# An antibody Fv against the helical face of CheX

A methionine on one helix of CheX, a chemotaxis protein from a Deltaproteobacteria bacterium, sat at the heart of this site, with both chains of the starting antibody resting against it. All structures and binding effects described here came from modelling, and experiments could tell a different story.

Target: MKDAISEVLETMFFMFVDFDGDCPGDHYSDCESFISLKNNKGRVDIAFKVREEFARMISANLLGLDELDVTQEDMEDTMKEFANMVGGNYKARFDVNNQWELGIPQFRNLTGTSGDPADAGLLFFCFGRSMGKVEWWNRAC

Starting Fv: VH: EVQLQESGPGLVKPSQSLSLTCTVTGYSITRRYSWNWLRQLPGNKLEWMGYINFKGETSYNPSLKRRISITRDTSKNQFFLQLNSVTTEDTATYYCARTTYGGILGLDYWGQGTSVTVSS VL: DIQMTQTTSSLSASLGDRVTISCRASQDIIFLLNWYQQKPDGTVKLLIYYAFLLYSGVPSRFSGSGSGTDYSLTISNLDQDDIATYFCQQSLELPLTFGGGTKLEIK

In silico complex, binder last:
Amino acid sequence: MKDAISEVLETMFFMFVDFDGDCPGDHYSDCESFISLKNNKGRVDIAFKVREEFARMISANLLGLDELDVTQEDMEDTMKEFANMVGGNYKARFDVNNQWELGIPQFRNLTGTSGDPADAGLLFFCFGRSMGKVEWWNRAC
Amino acid sequence: EVQLQESGPGLVKPSQSLSLTCTVTGYSITRRYSWNWLRQLPGNKLEWMGYINFKGETSYNPSLKRRISITRDTSKNQFFLQLNSVTTEDTATYYCARTTYGGILGLDYWGQGTSVTVSS
Amino acid sequence: DIQMTQTTSSLSASLGDRVTISCRASQDIIFLLNWYQQKPDGTVKLLIYYAFLLYSGVPSRFSGSGSGTDYSLTISNLDQDDIATYFCQQSLELPLTFGGGTKLEIK
């Protein structure tokens, strides 16, 4: 998961992020993009939860905009593409036989802090004060 | 709906300049994206020639350096190709196309293409 | 410049078949590969971006795969509308470069 996030952010969004202990300790998220990897035997669910300033920054970098010109629609679309690219990149690292299918990403605004469930993979990432995390669940039959 | 359409002369004599227009409808060329010229040479050889981005900045294929110029008229929502000192090797179908900054998300809208023959 | 190679220039298959078109880059392009369809009339459409992401409106019978230097386009359940030439293209660096194309014909 770490390598997938790094590679996508570096190549597509021109950002070099830090992870976990190198990130600030005060964590919250403003929005989420969600995607699943599926086959007939199981599912991997992946949630990217970020601060608005992170969503705005990746949108500006992807689209070649000033951050002030980024719209809410731009941030939603970019967060979905981020989920697509990281999800697909992650899939490519373990699905050597191409047996898994990448689902369609979903976006939502978050209206408060949520404690995330146990059993999730968890990784924090940051670019200065712009912060996010990824949570993922392996759900076998 | 975003549409791109090439226009210009189909026949050019060697040593002259080739000038083409891309007319864009359904999206402003100053809002976002890069606005590209490409050509397909004989033998299915697709070549990226260069772009002008939404800020008016240009980038050119080094293989065409010093012969190519890409400009725009934002009031008409058009961008232009000029290729100087043409030879018979510049005979191709010419396309205009749109892509995100730097080409990362691919060339998502293409014109229909216009055939240009360079002949003495 | 990054060289893109499609070693198969022509391919023939039957309706309903599954075909795979290969593309190789001269260096690791880290999934920064796009696939295009050029119809016989010259019309070009984006099919796949980032090696495996389906462009909006493209049928799910098209799929992309690969990593590093080696990438593939798979077309399942071939339809008459799939008669076209297919091009790969790298987007890691400028100049953007294309493979030589693979022409698909249906028997």

Antibody residues carry H: for the heavy chain or L: for the light chain, and are numbered sequentially along each chain, not by an antibody scheme. Residues without a prefix belong to CheX, including that methionine, Met12. Each mutant was built on, and compared with, the best design up to that point, called the working design.

## CDR-L1 and the helix around Glu7

L:Ile30Arg was predicted to strengthen binding. The isoleucine in CDR-L1 had packed against Glu7 and Thr11, offering only hydrocarbon to an acidic stretch of helix. Arginine kept the Thr11 contact and formed salt bridges with Glu7 and Glu10, while neighbouring L:Phe31 picked up a contact with Glu7. A long, positive side chain probably suited these carboxylates better, and the mutation entered the working design.

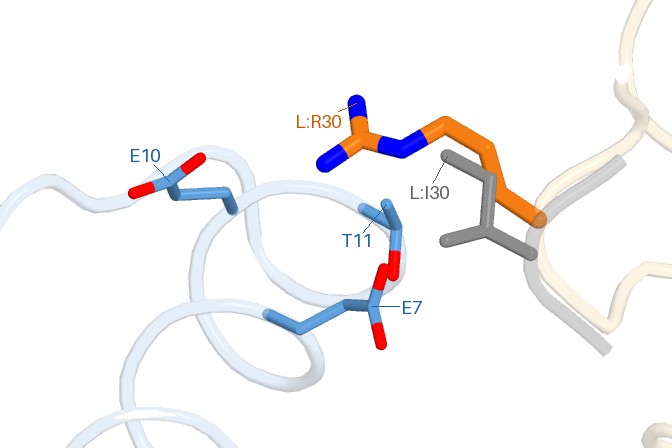
L:Ile30Arg beside Glu7, Glu10 and Thr11, with the old side chain in gray, the new one in orange and target residues in blue. The close-ups each come from a single predicted structure, whose polar contacts are dashed; some don't hold up in repeat predictions, and the text doesn't count them.

## CDR-L2 and its surroundings

With L:Tyr49Phe, the modelled interaction got weaker. This framework tyrosine, just ahead of CDR-L2, had both packed on Glu81 and hydrogen-bonded to it. Phenylalanine kept the ring but lacked the hydroxyl, and it only grazed the glutamate. The hydroxyl therefore seemed to matter, so tyrosine stayed.

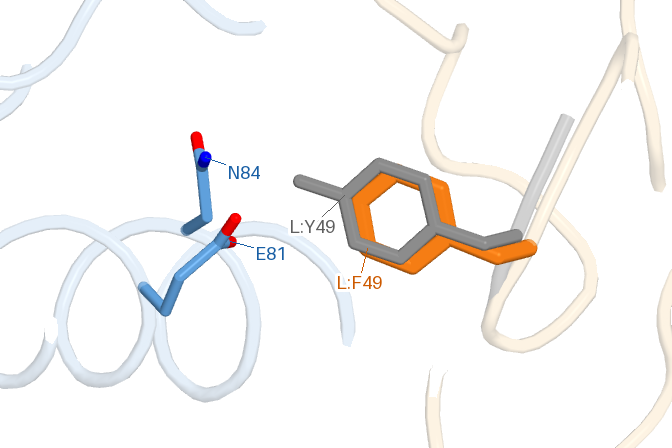
L:Tyr49Phe shown with Glu81 and Asn84.

L:Tyr50Arg was strongly disfavored by the calculation. The CDR-L2 tyrosine had lain against Met12 and Met85 while hydrogen-bonding to Asn89. The mutant gave no reliable binding pose, so its contacts could not be read. A plausible explanation was that a flexible, charged side chain made a poor substitute for an aromatic ring between two methionines.

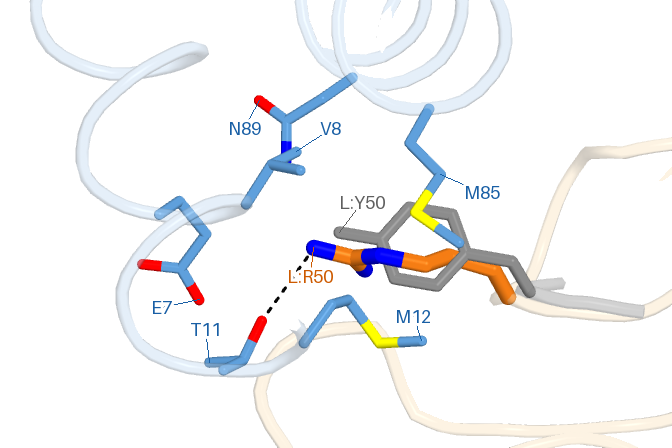
L:Tyr50Arg amid target residues including Met12, Met85 and Asn89.

The double mutant H:Tyr101Pro/L:Phe52Trp was predicted to weaken binding. In CDR-H3, proline packed on Leu63, as the tyrosine had in the working design. In CDR-L2, tryptophan kept the phenylalanine's contacts with Gly88 and Asn89 and added Ala92. These contacts did not explain the loss. Proline might have constrained the loop, or the larger ring might have fitted awkwardly, but the pairing left the cause unresolved. Neither mutation was kept.

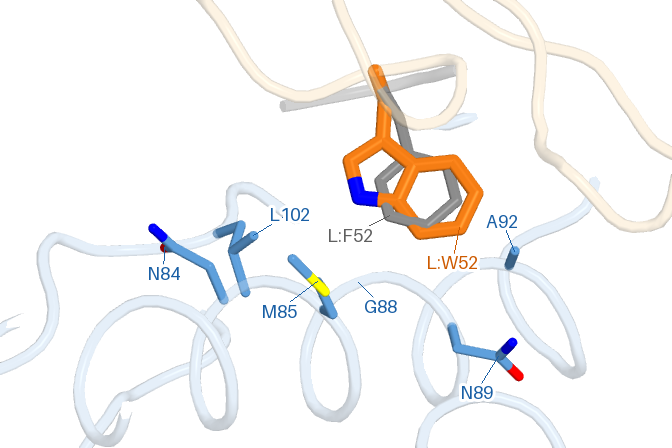
The L:Phe52Trp mutation near Gly88, Asn89 and Ala92.

H:Phe54Leu/L:Tyr50His also gave a weaker modelled interaction. The CDR-H2 phenylalanine had packed on Leu65, whereas leucine merely brushed Gly64 and Leu65, and adjacent H:Lys55 lost its hydrogen bond to the Gly64 backbone. Histidine held on to Met12 but gave up Met85 and Asn89. New hydrogen bonds, from H:Tyr101 to Glu81 and from L:Ser63 to Asn98, evidently did not compensate. Both smaller side chains had shed contacts, so either could have contributed, and both were discarded.

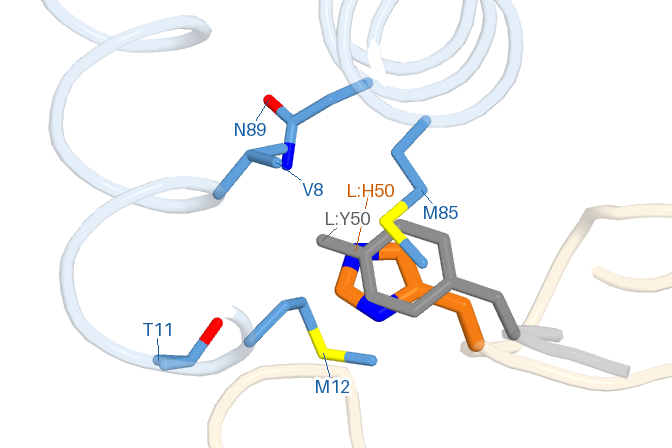
The L:Tyr50His mutation with Met12, Met85 and Asn89 among the surrounding residues.

## The light chain and the glutamates

L:Arg30Lys left predicted binding essentially unchanged. Lysine still packed on Thr11, but the salt bridges to Glu7 and Glu10 were gone. Since the loss cost so little, the earlier gain over isoleucine may have come from having positive charge near the acidic patch more than from any exact pairing. Arginine remained in the working design.

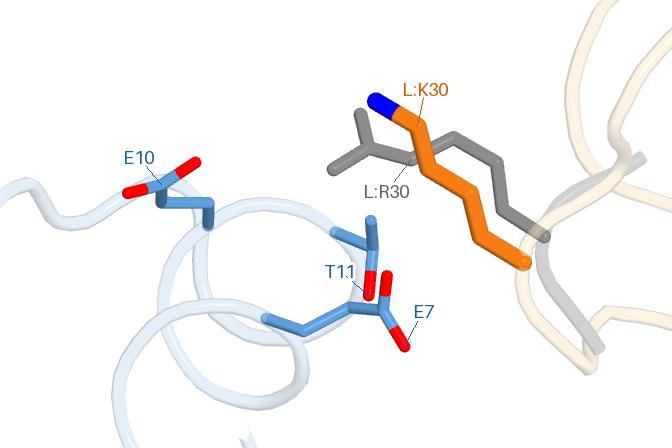
L:Arg30Lys next to Glu7, Glu10 and Thr11.

The calculation heavily disfavored L:Tyr49Leu. The tyrosine's packing and hydrogen bond with Glu81 both vanished, and leucine found no lasting contact with CheX. H:Tyr101 gained a hydrogen bond to Glu81 without rescuing the mutant. This was a larger setback than phenylalanine had caused, suggesting that the ring contributed as well as the hydroxyl.

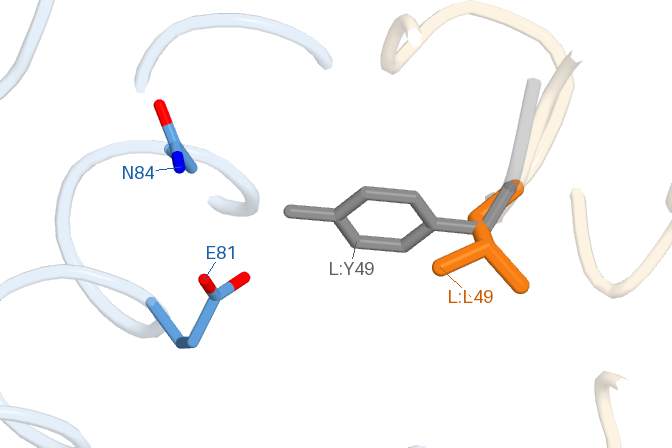
L:Tyr49Leu alongside Glu81 and Asn84.

## Around Gly64 and Gly88

H:Lys55Arg/H:Ile104Tyr made no real difference to the modelled interaction. In CDR-H2, arginine reproduced the lysine's hydrogen bond to the Gly64 backbone, as might be expected of another long donor. In CDR-H3, isoleucine had packed on Met12, while tyrosine made no persistent target contact. Either that packing was worth little or the two mutations offset each other. The working design took neither.

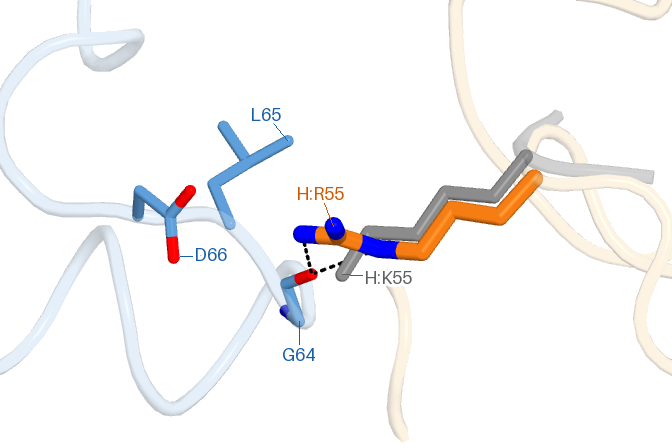
The H:Lys55Arg mutation by Gly64, Leu65 and Asp66.

The calculation was similarly indifferent to L:Phe52Leu. Phenylalanine had covered Gly88 and Asn89, and leucine covered Gly88 and Ala92. Glycine and alanine leave a shallow surface on a helix, which an aliphatic side chain could apparently cover about as well as a ring. With nothing gained, phenylalanine stayed.

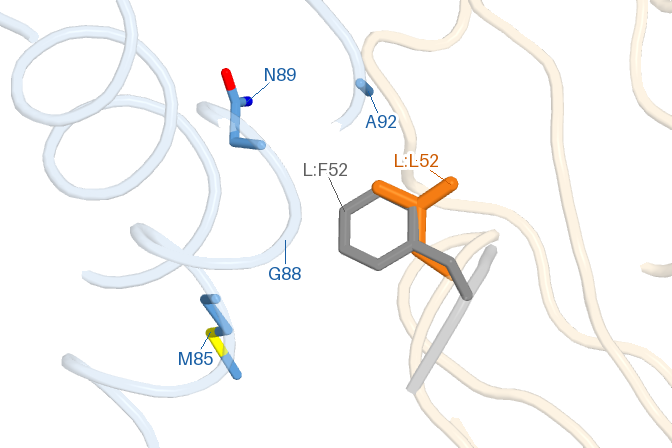
L:Phe52Leu against Met85, Gly88, Asn89 and Ala92.

## CDR-H3 and the Met12 patch

H:Gly102Arg was favored by the calculation. Glycine had made no stable contact with CheX, and arginine only just reached Phe14, too little to account for the gain. Added positive charge near an acidic target could have helped, as could the restriction of a flexible CDR-H3 backbone, but both ideas were conjecture. The arginine was carried forward.

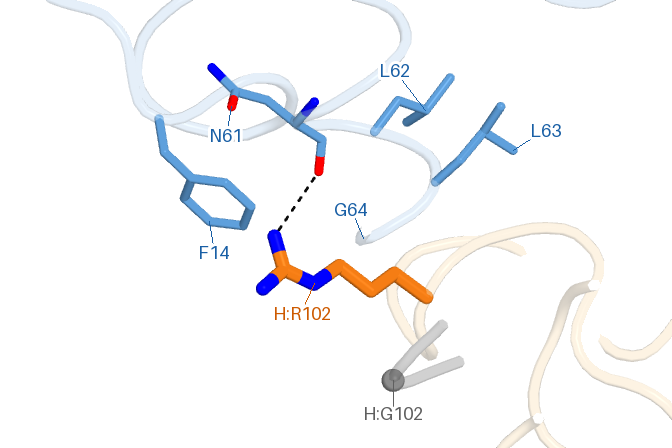
H:Gly102Arg near Phe14 and the stretch from Asn61 to Gly64.

The modelled interaction got stronger with H:Ile104Lys/L:Leu32Val. H:Ile104 had been packing on Met12 and Phe14 in the working design. Lysine preserved both contacts and added a hydrogen bond to the Thr11 backbone. Its methylene chain can lie along a hydrophobic surface while its amino group reaches a carbonyl, a combination that may have suited this spot. In CDR-L1, valine packed on Met12 just as leucine had. The new hydrogen bond was a tempting explanation, but neither mutation was tested alone, and they joined the working design as a pair.

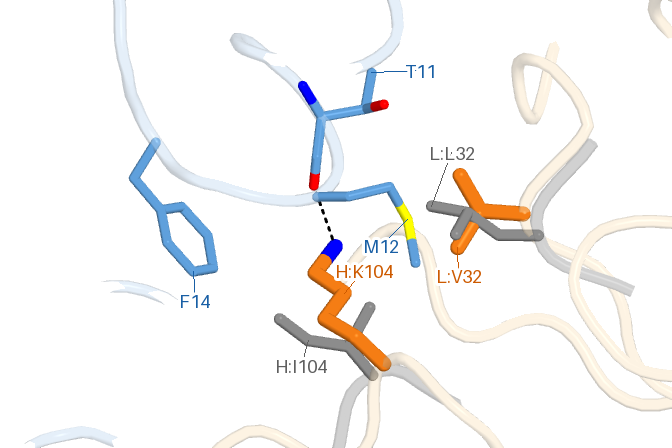
H:Ile104Lys/L:Leu32Val around Thr11, Met12 and Phe14.

L:Tyr50Pro was predicted to weaken binding. By this stage the tyrosine touched Val8 as well as Met12 and Met85, and still hydrogen-bonded to Asn89. Proline retained only Met85. Elsewhere, H:Tyr101 replaced H:Arg102 against Phe14, L:Val32 reached Thr11, and L:Ser63 hydrogen-bonded to Asn98. These adjustments apparently could not make up for a ring that spanned two helices, and tyrosine was retained.

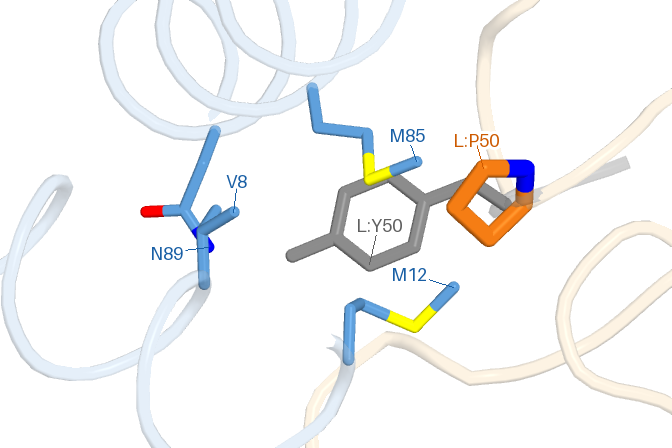
L:Tyr50Pro with Val8, Met12, Met85 and Asn89.

## The Leu63 loop, Glu81 and Thr11

H:Tyr101Trp/L:Tyr49Asn was disfavored by the calculation. Tryptophan kept the tyrosine's packing on Leu63 and Gly64 and added a hydrogen bond to the Leu62 backbone. Asparagine, although polar, was presumably too short to reach Glu81, and it made no consistent target contact. The other substitutions at L:Tyr49 made that loss the likelier cause, but the tryptophan's own effect remained unknown. Both mutations were dropped.

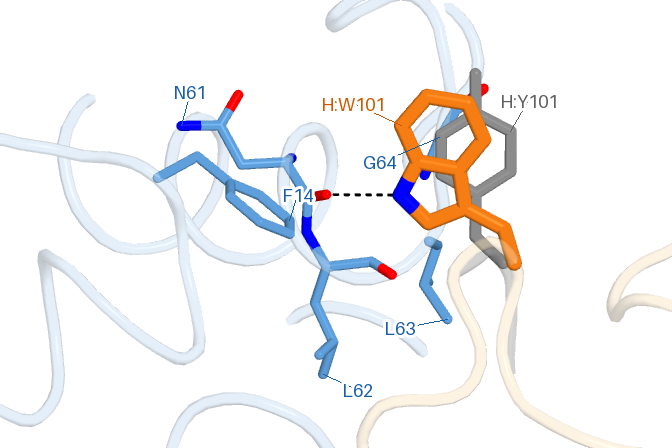
The H:Tyr101Trp mutation beside Leu62, Leu63 and Gly64.

For L:Leu92Phe, predicted binding stayed about level. The CDR-L3 leucine had packed on Thr11, whereas phenylalanine made only glancing contact with it. This peripheral contact seemed to count for little, and leucine was left in place.

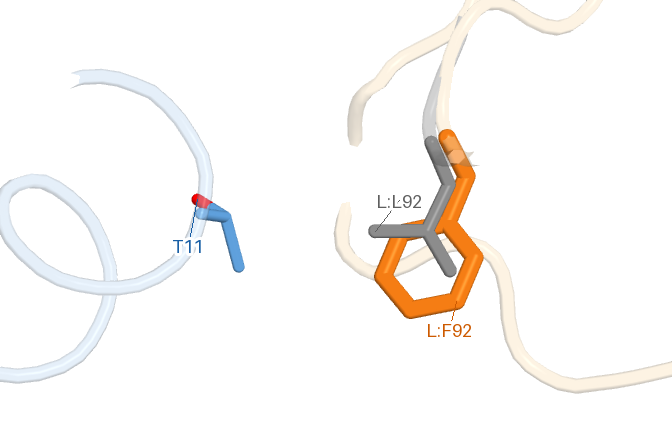
L:Leu92Phe next to Thr11.

## What the predictions favor against CheX

The best design combined L:Ile30Arg, H:Gly102Arg and H:Ile104Lys/L:Leu32Val. Its predicted binding was much stronger than that of the starting Fv, and its interface was modelled with confidence.

Final Fv: VH: EVQLQESGPGLVKPSQSLSLTCTVTGYSITRRYSWNWLRQLPGNKLEWMGYINFKGETSYNPSLKRRISITRDTSKNQFFLQLNSVTTEDTATYYCARTTYRGKLGLDYWGQGTSVTVSS VL: DIQMTQTTSSLSASLGDRVTISCRASQDIRFVLNWYQQKPDGTVKLLIYYAFLLYSGVPSRFSGSGSGTDYSLTISNLDQDDIATYFCQQSLELPLTFGGGTKLEIK

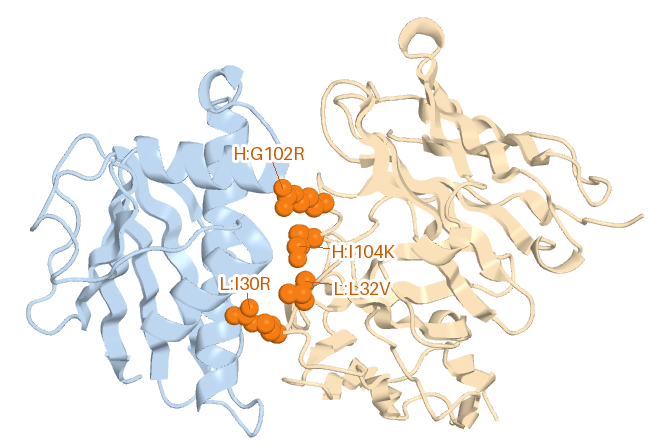
The whole final complex, with CheX in pale blue, the Fv in pale orange and the side chains that differ from the start as orange spheres.

The predictions favored two light-chain tyrosines as anchors, each supplying a ring and a hydroxyl. L:Tyr49 paired with Glu81, while L:Tyr50 lay across Val8, Met12 and Met85 and hydrogen-bonded to Asn89. Every mutant that replaced either one fared worse, most severely with leucine at L:49 or arginine at L:50.

Around that core, the calculation preferred positive side chains in particular places. Arginine and lysine served about equally at L:30, facing Glu7 and Glu10. Arginine was favored at H:102 for reasons the contacts left unclear. Lysine at H:104, introduced together with valine at L:32, combined packing on Met12 and Phe14 with a backbone hydrogen bond.

On the other flank, H:Phe54 and H:Tyr101 packed along Leu63 to Leu65, and H:Lys55 bonded to the Gly64 backbone. The two aromatics were changed only in double mutants, so the case for keeping them was less firm. The salt bridge from H:Arg32 to Asp74 persisted but was never tested. Either leucine or phenylalanine was tolerated at L:52 and L:92.

Overall, the predictions favored hydrophobic cover over the methionines and basic side chains at the acidic edge. They argued against shrinking either anchor tyrosine, removing the hydroxyl that met Glu81, or placing a charge between Met12 and Met85.